User: How does this starting nanobody sit on its target, peptidyl-tRNA hydrolase?

Target: MRGHASPYSNMAAPGTAAGAATATALVQYVVLRGDLARSWSLGAVVAQGCHAALAAAHAHWHHPDTRAYLSAGGAMRTVVLEAPDEAALTALAQTLQQHSIDHEVWTEQPENVPSCLALRPYPKDQVHPHLKKFKLLK

Starting binder: QVQLQESGGGLVQAGGSLRLSCAASGSLDNVFSRGWYRQAPGKEREFVAAILGIGSTRYADSVKGRFTISRDNAKNTVYLQMNSLKPEDTAVYYCAVKKEDLERTFYWGQGTQVTVSS

Here is the predicted structure of the unmutated complex.
Amino acid sequence: MRGHASPYSNMAAPGTAAGAATATALVQYVVLRGDLARSWSLGAVVAQGCHAALAAAHAHWHHPDTRAYLSAGGAMRTVVLEAPDEAALTALAQTLQQHSIDHEVWTEQPENVPSCLALRPYPKDQVHPHLKKFKLLK
Amino acid sequence: QVQLQESGGGLVQAGGSLRLSCAASGSLDNVFSRGWYRQAPGKEREFVAAILGIGSTRYADSVKGRFTISRDNAKNTVYLQMNSLKPEDTAVYYCAVKKEDLERTFYWGQGTQVTVSS
Repeated sequence: MRGHASPYSNMAAPGTAAGAATATALVQYVVLRGDLARSWSLGAVVAQGCHAALAAAHAHWHHPDTRAYLSAGGAMRTVVLEAPDEAALTALAQTLQQHSIDHEVWTEQPENVPSCLALRPYPKDQVHPHLKKFKLLK
Repeated sequence: QVQLQESGGGLVQAGGSLRLSCAASGSLDNVFSRGWYRQAPGKEREFVAAILGIGSTRYADSVKGRFTISRDNAKNTVYLQMNSLKPEDTAVYYCAVKKEDLERTFYWGQGTQVTVSS
């Protein structure tokens, strides 16, 4: 039982394993190019999301939020958004870099085609302002 | 299975042009790209150009502005127009189909020789 304390102020120092029922839930955002998704099979689209999500989690494995997210016993939240084209995806990557928000862009080689971007797991409120203009992938 | 047959290679003087063709048969489901690669003697096979399933094209820096990839979907054929050829373009040119799967499966043609004399 966590008591009355706020998840951030009464939790132990940063890096304490999560699991707080009252804390902001961790989300992994995945942003996929809608133009590519509509030309590919469903399996190919899913694979791109998996590539980006795994790359982001692997690259930021040491981060406490990533470890807490992956250890949550099946309570992972993944949100898949759509960027309309390559320019939109690239602009998002630049914005995330500018704000020091950890992410990975999956790029198909040798053609050098960015297809998908994923953030590491974050509390929703930390990253939502940069993502709110993108719609759910339908 | 995909089967690919290149044609159009040959000997050409520097500054000249050639047009390569690649006819495909078999299953073209789940194609990420169709394209061209080349291999000079003693070197690794390298990317030249591709046309993606959505129609956009990509080129290696060494050929941008000189080579143009296009397709004819009715004939299941991809073309490579090569202009302003240089001796360093000398290679065996391979047509390829890259499938969209976890293994990144490639299907290759047998290759066509392009020789650019100075």

Advisor: It has no reliably predicted position on the target. All structures and binding outcomes here are computed, with nothing measured in an assay. Each mutant is made from, and compared with, the best design so far, called the template.

User: The first change is R to Y at position 58, in the binder's CDR2, where arginine has no dependable contacts. Is this mutant predicted to bind more tightly than the template?

Advisor: Yes, far more tightly in the prediction, and it becomes the template. The binder takes a defined pose, with Y58 hydrogen-bonding to target R33 and E86 and resting against E86 and V113. The ring probably covers the valine while holding its hydroxyl within reach of the charged pair.

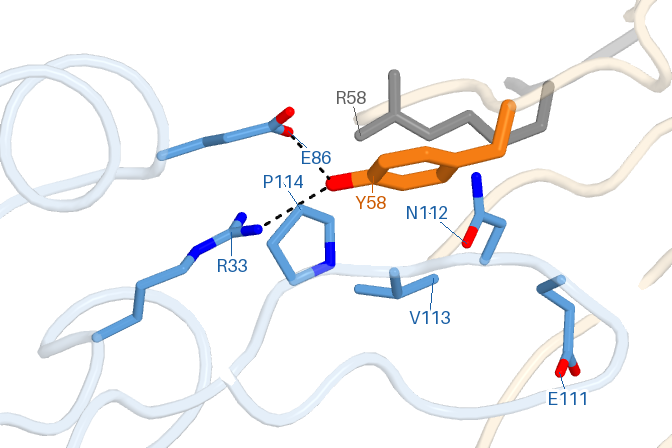
R to Y at position 58, with the old side chain gray, the new one orange, and target residues including R33, E86 and V113 blue. These views use one predicted model apiece and draw its polar contacts as dashes; the description keeps to bonds found in a majority of the models.

User: Binder F32, in CDR1, touches target W40, E108 and E111, and its backbone hydrogen-bonds to W40. Is predicted binding lower or higher after F to V at position 32?

Advisor: Predicted binding is lower, so F32 stays. The mutant has no settled pose, which suggests that valine is too short to fill the space beside target W40.

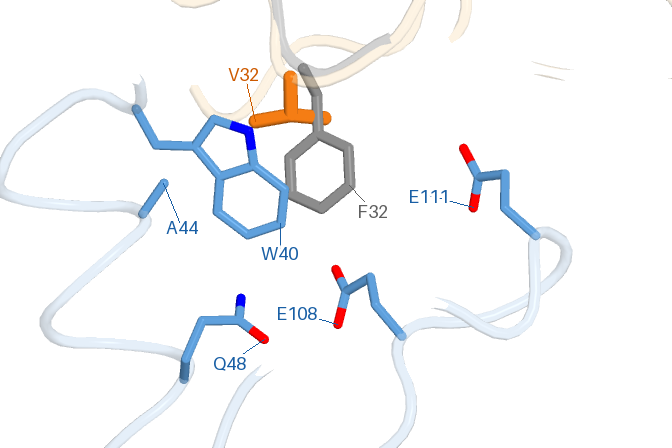
F to V at position 32, near target W40, E108 and E111.

User: In CDR2, L52 touches target V113, while Y58 engages target R33, E86 and V113. With both L to I at position 52 and Y to T at position 58, does the modelled binder hold on any differently?

Advisor: Yes, it is predicted to lose hold, and neither change is kept. I52 meets target L36, W40, E111 and V113, while T58 touches V113 and hydrogen-bonds to the E111 backbone. Losing tyrosine's hydrogen bonds may outweigh these gains, but the effects of the paired changes cannot be separated.

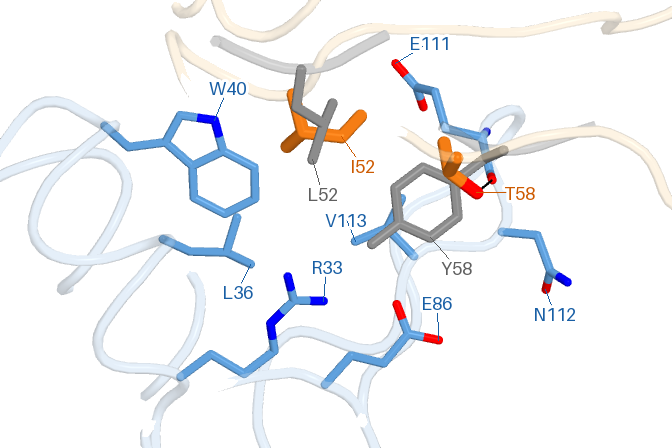
L to I at position 52 and Y to T at position 58, near target R33, W40, E86 and V113.

User: I54, also in CDR2, lies against target D35 and L36. Would I to D at position 54 make a stronger or weaker candidate?

Advisor: Much weaker, the prediction suggests, so I54 remains. No clear pose emerges. Aspartate removes a nonpolar surface and puts negative charge beside target D35, which probably repels it.

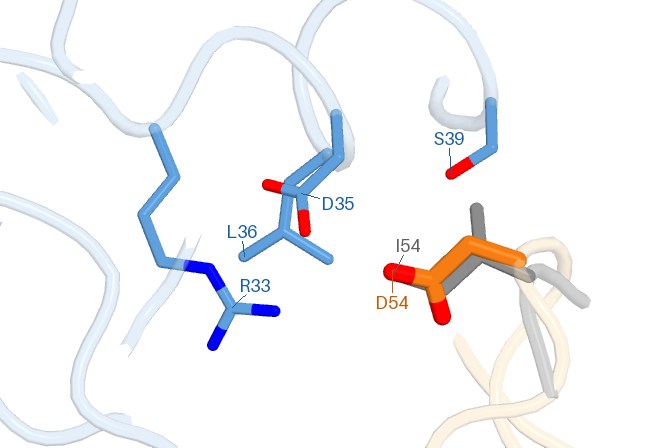
I to D at position 54, near target D35 and L36.

User: K98, in CDR3, forms salt bridges with target E108 and E111 and hydrogen-bonds to the Q109 backbone. Does K to R at position 98 give tighter predicted binding than the template has?

Advisor: Yes, computed binding is tighter, and R98 joins the template. It keeps those interactions and also lies against target E108. Arginine's broad, flat charged group probably fits this acidic patch better than lysine's small tip.

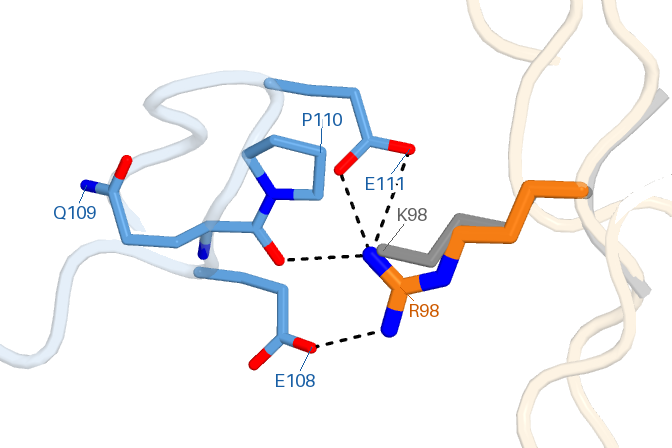
K to R at position 98, near target E108, Q109 and E111.

User: Neither V31 in CDR1 nor D101 in CDR3 consistently contacts the target. Is modelled binding lower or higher after V to L at position 31 together with D to G at position 101?

Advisor: It is predicted to be higher, and both changes carry forward. L31 only grazes target W40, and G101 makes no lasting contact. Nearby, binder F32 gains a backbone hydrogen bond to target W40 and contact with A44, while binder E100 shifts from target W40 and S41 to A44. The loops may settle differently, though neither change can take the credit alone.

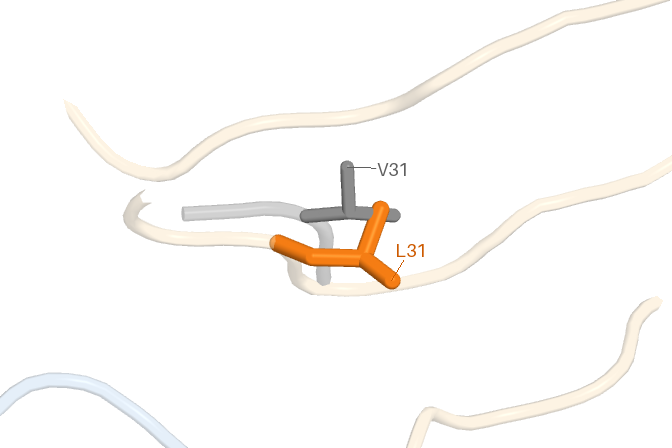
V to L at position 31, with no target residue close enough to be drawn.

User: F106, in CDR3, rests on target P110. If we swap F to Y at position 106, is the binder expected to hold on any differently?

Advisor: Yes, its predicted hold weakens, so F106 stays. Y106 trades the proline contact for a hydrogen bond to target E111, and binder Y37 also bonds to that glutamate. Nonpolar contact with proline may be worth more here than hydrogen bonds that compete with water.

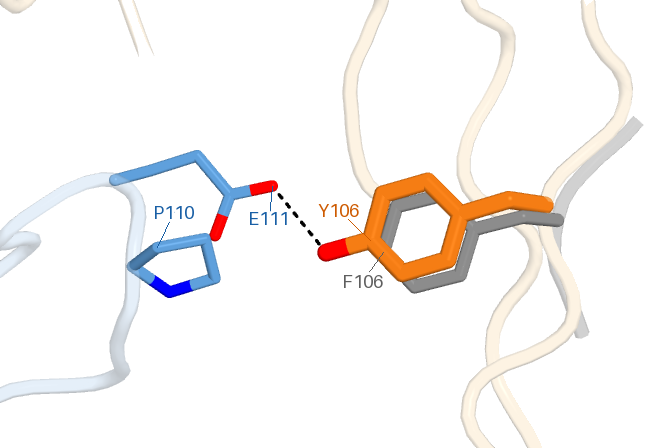
F to Y at position 106, near target P110 and E111.

User: E100, in CDR3, now touches target A44. Would E to Y at position 100 make a stronger or weaker candidate?

Advisor: Stronger, by the prediction, and Y100 enters the template. It covers target G43 and A44, while binder R98 gains contact with target P110 and binder F32 leaves target E108. The small glycine and alanine likely expose a helix surface better suited to a flat ring than to a charge.

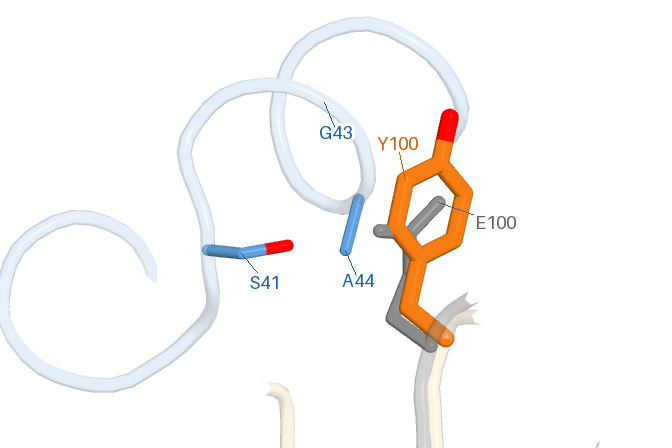
E to Y at position 100, near target S41, G43 and A44.

User: S56, in CDR2, just brushes target R33. With S to V at position 56, is the mutant predicted to bind more tightly than the template?

Advisor: No, about as tightly in the prediction, and the template keeps S56. Valine also only skims target R33, so this position seems to contribute little.

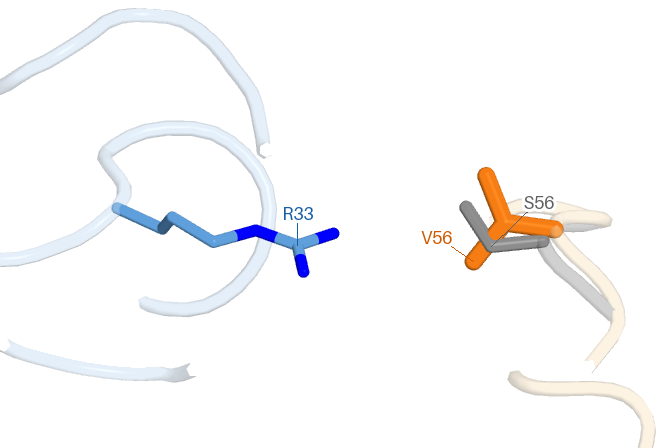
S to V at position 56, near target R33.

User: Binder I54 currently touches target D35. Is computed binding lower or higher after I to R at position 54?

Advisor: Computed binding is lower, and I54 is retained. R54 touches target D35 and S39 but forms no salt bridge. Since aspartate also fares poorly, the position seems to prefer a nonpolar side chain to either charge.

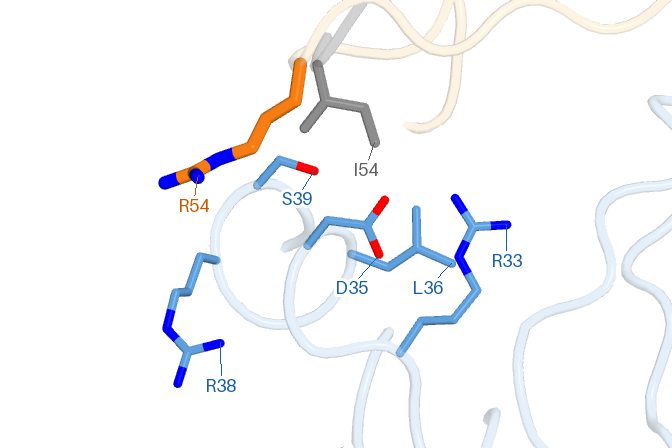
I to R at position 54, near target D35, R38 and S39.

User: Binder F32 now sits against target W40 and A44, with its backbone bonded to W40. Does F to I at position 32 alter the modelled hold?

Advisor: Not really; the predicted hold is much as before, and F32 stays. I32 keeps both interactions with target W40 but not the A44 contact, and binder R98 loses its packing against target E111. Isoleucine may supply bulk that valine lacks, although those mutants come from different templates.

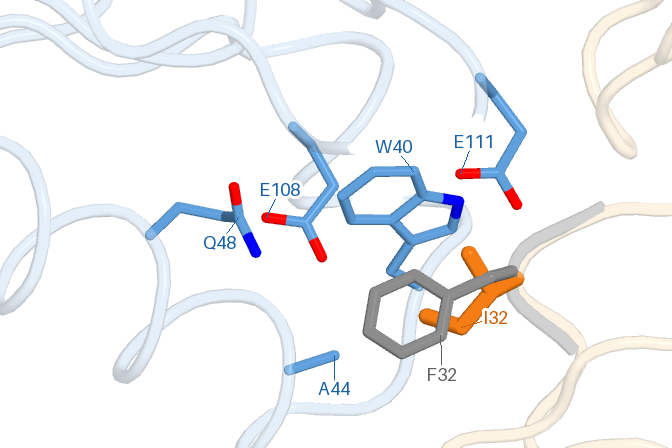
F to I at position 32, near target W40 and A44.

User: Binder Y58 hydrogen-bonds to target R33 and E86 and lies against E86 and V113. Would Y to F at position 58 make a stronger or weaker candidate?

Advisor: Far weaker, according to the prediction, so Y58 remains. The binder can no longer be placed with confidence. Phenylalanine lacks only the hydroxyl, which points to that group's hydrogen bonds as an anchor for the interface.

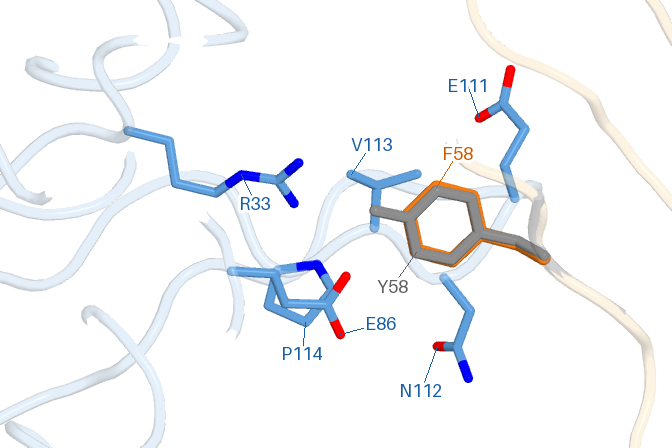
Y to F at position 58, laid onto the template's pose near target R33, E86 and V113.

User: Take the same Y58, with its contacts to target R33, E86 and V113. Does Y to I at position 58 tighten predicted binding?

Advisor: No, the mutant is predicted to bind far less tightly and is set aside. I58 retains only target V113, and binder F47, A50 and R98 lose interactions with the target's Q109 to E111 loop. Nonpolar contact alone apparently cannot replace tyrosine's hydrogen bonds.

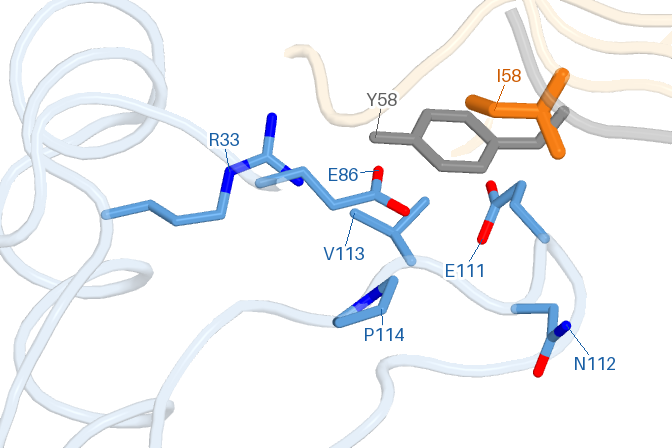
Y to I at position 58, near target R33, E86 and V113.

User: S33, in CDR1, touches target E111 and hydrogen-bonds to it. Is predicted binding lower or higher after S to A at position 33?

Advisor: Lower, as modelled, so S33 stays. A33 still touches target E111 but has no hydroxyl to bond with it, and binder R98 loses packing there. Binder Y37 picks up a hydrogen bond to that glutamate, apparently without making up the loss.

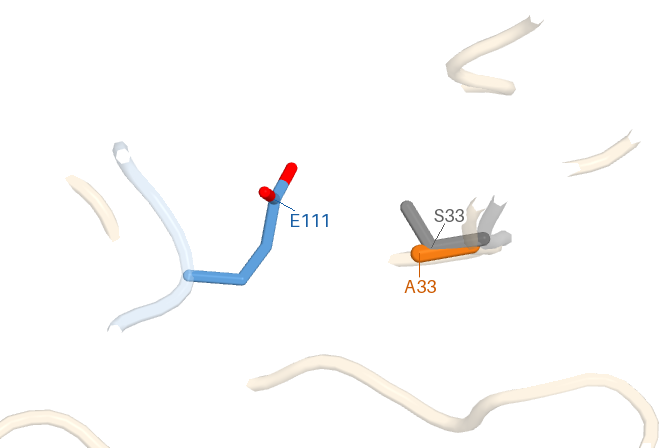
S to A at position 33, near target E111.

User: Binder R98 lies along target E108, P110 and E111, pairing with the glutamates and bonding to the Q109 backbone. With R to K at position 98, does the modelled binder hold on any differently?

Advisor: Yes, it is expected to lose hold, and R98 is kept. Lysine preserves the salt bridges and backbone bond but loses packing against target E108 and P110. Binder F106 also leaves that proline. This supports the idea that arginine's shape matters beyond its charge.

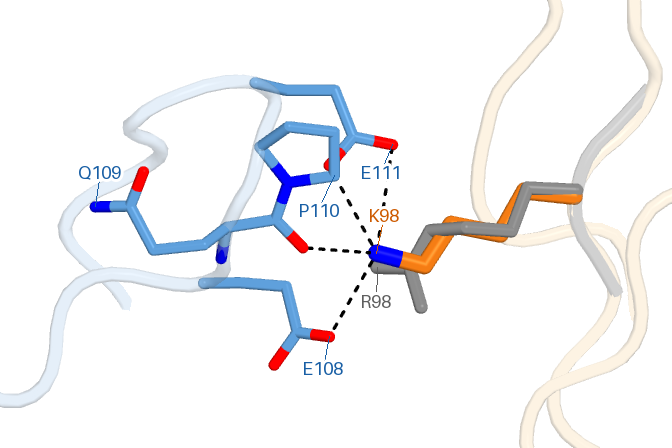
R to K at position 98, near target E108, P110 and E111.

User: Would Y to V at position 58, replacing the tyrosine that engages target R33, E86 and V113, make a stronger or weaker candidate?

Advisor: Much weaker in the prediction, leaving the template unchanged. V58 touches target E111 instead of those partners, and binder A50 loses its contact with that glutamate. Valine likely fails because it has neither tyrosine's reach nor its hydroxyl.

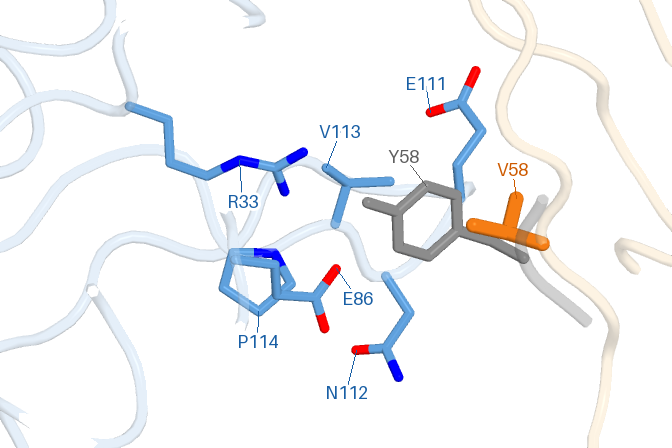
Y to V at position 58, near target R33, E86, E111 and V113.

User: Binder Y100 covers target G43 and A44. Is Y to M at position 100 predicted to give tighter binding than the template has?

Advisor: No, predicted binding is far looser, so Y100 stays. M100 contacts target W40 instead. Binder F32 loses its backbone bond to target W40 and its A44 contact, and binder Y58 loses packing against target E86. The flexible chain may fail to seat CDR3 on the helix, unsettling the wider interface.

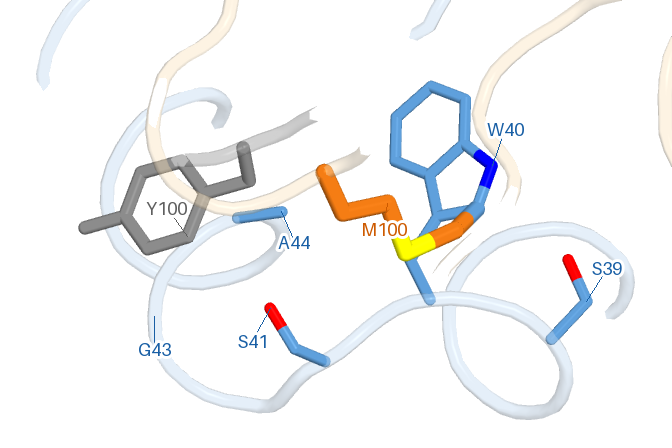
Y to M at position 100, near target W40, G43 and A44.

User: Binder L31 makes only glancing contact with target W40. Is computed binding lower or higher after L to S at position 31?

Advisor: Far lower, as computed, and L31 remains. S31 grazes target S39, and the backbone of binder N30 bonds to that residue. Binder F32 loses its interactions with target W40 and A44, while binder Y100 gains contact with target W40 and E108. Leucine's own contact does not explain so large an effect; it may help shape CDR1 so that F32 is in place.

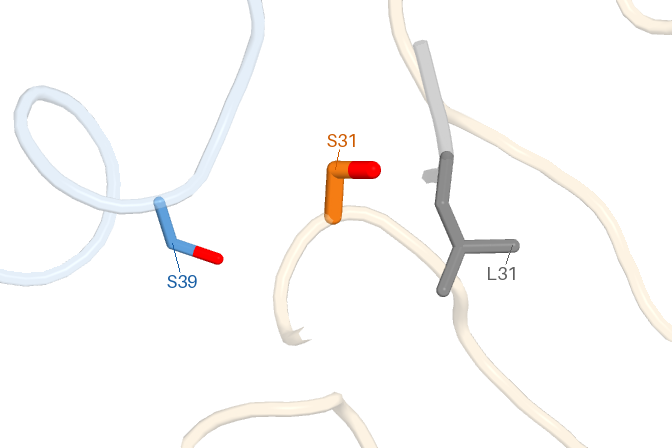
L to S at position 31, near target S39.

User: Which design comes out best overall?

Advisor: The current template, which is predicted to bind far better than the start and has a confidently modelled interface. It carries V to L at position 31, R to Y at position 58, K to R at position 98, E to Y at position 100 and D to G at position 101.

Final binder: QVQLQESGGGLVQAGGSLRLSCAASGSLDNLFSRGWYRQAPGKEREFVAAILGIGSTYYADSVKGRFTISRDNAKNTVYLQMNSLKPEDTAVYYCAVRKYGLERTFYWGQGTQVTVSS

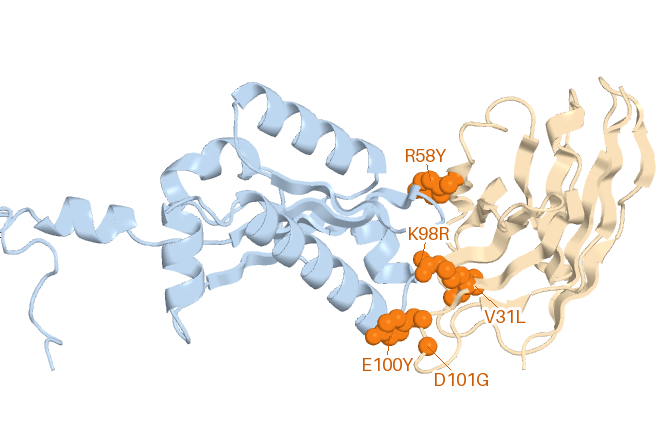
The whole final complex, with the target pale blue, the binder pale orange, and side chains that differ from the start as orange spheres.

User: What does this target want from a binder?

Advisor: Above all, the predictions favor tyrosine at binder position 58, with its hydroxyl reaching target R33 and E86. For the target's acidic E108 to E111 stretch, they favor arginine at binder position 98, a hydrogen-bonding serine at 33, and phenylalanine at 106 against target P110. Binder Y37, F47 and A50 line that same stretch.

Along target D35 to A44, they favor nonpolar isoleucine at binder position 54, a sizeable hydrophobic residue such as phenylalanine or isoleucine at 32, and tyrosine at 100. Leucine at 31 appears to give indirect support.

They disfavor losing the hydroxyl or reach at binder position 58, either charge at 54, serine at 31, valine at 32, alanine at 33, methionine at 100 and an added hydroxyl at 106.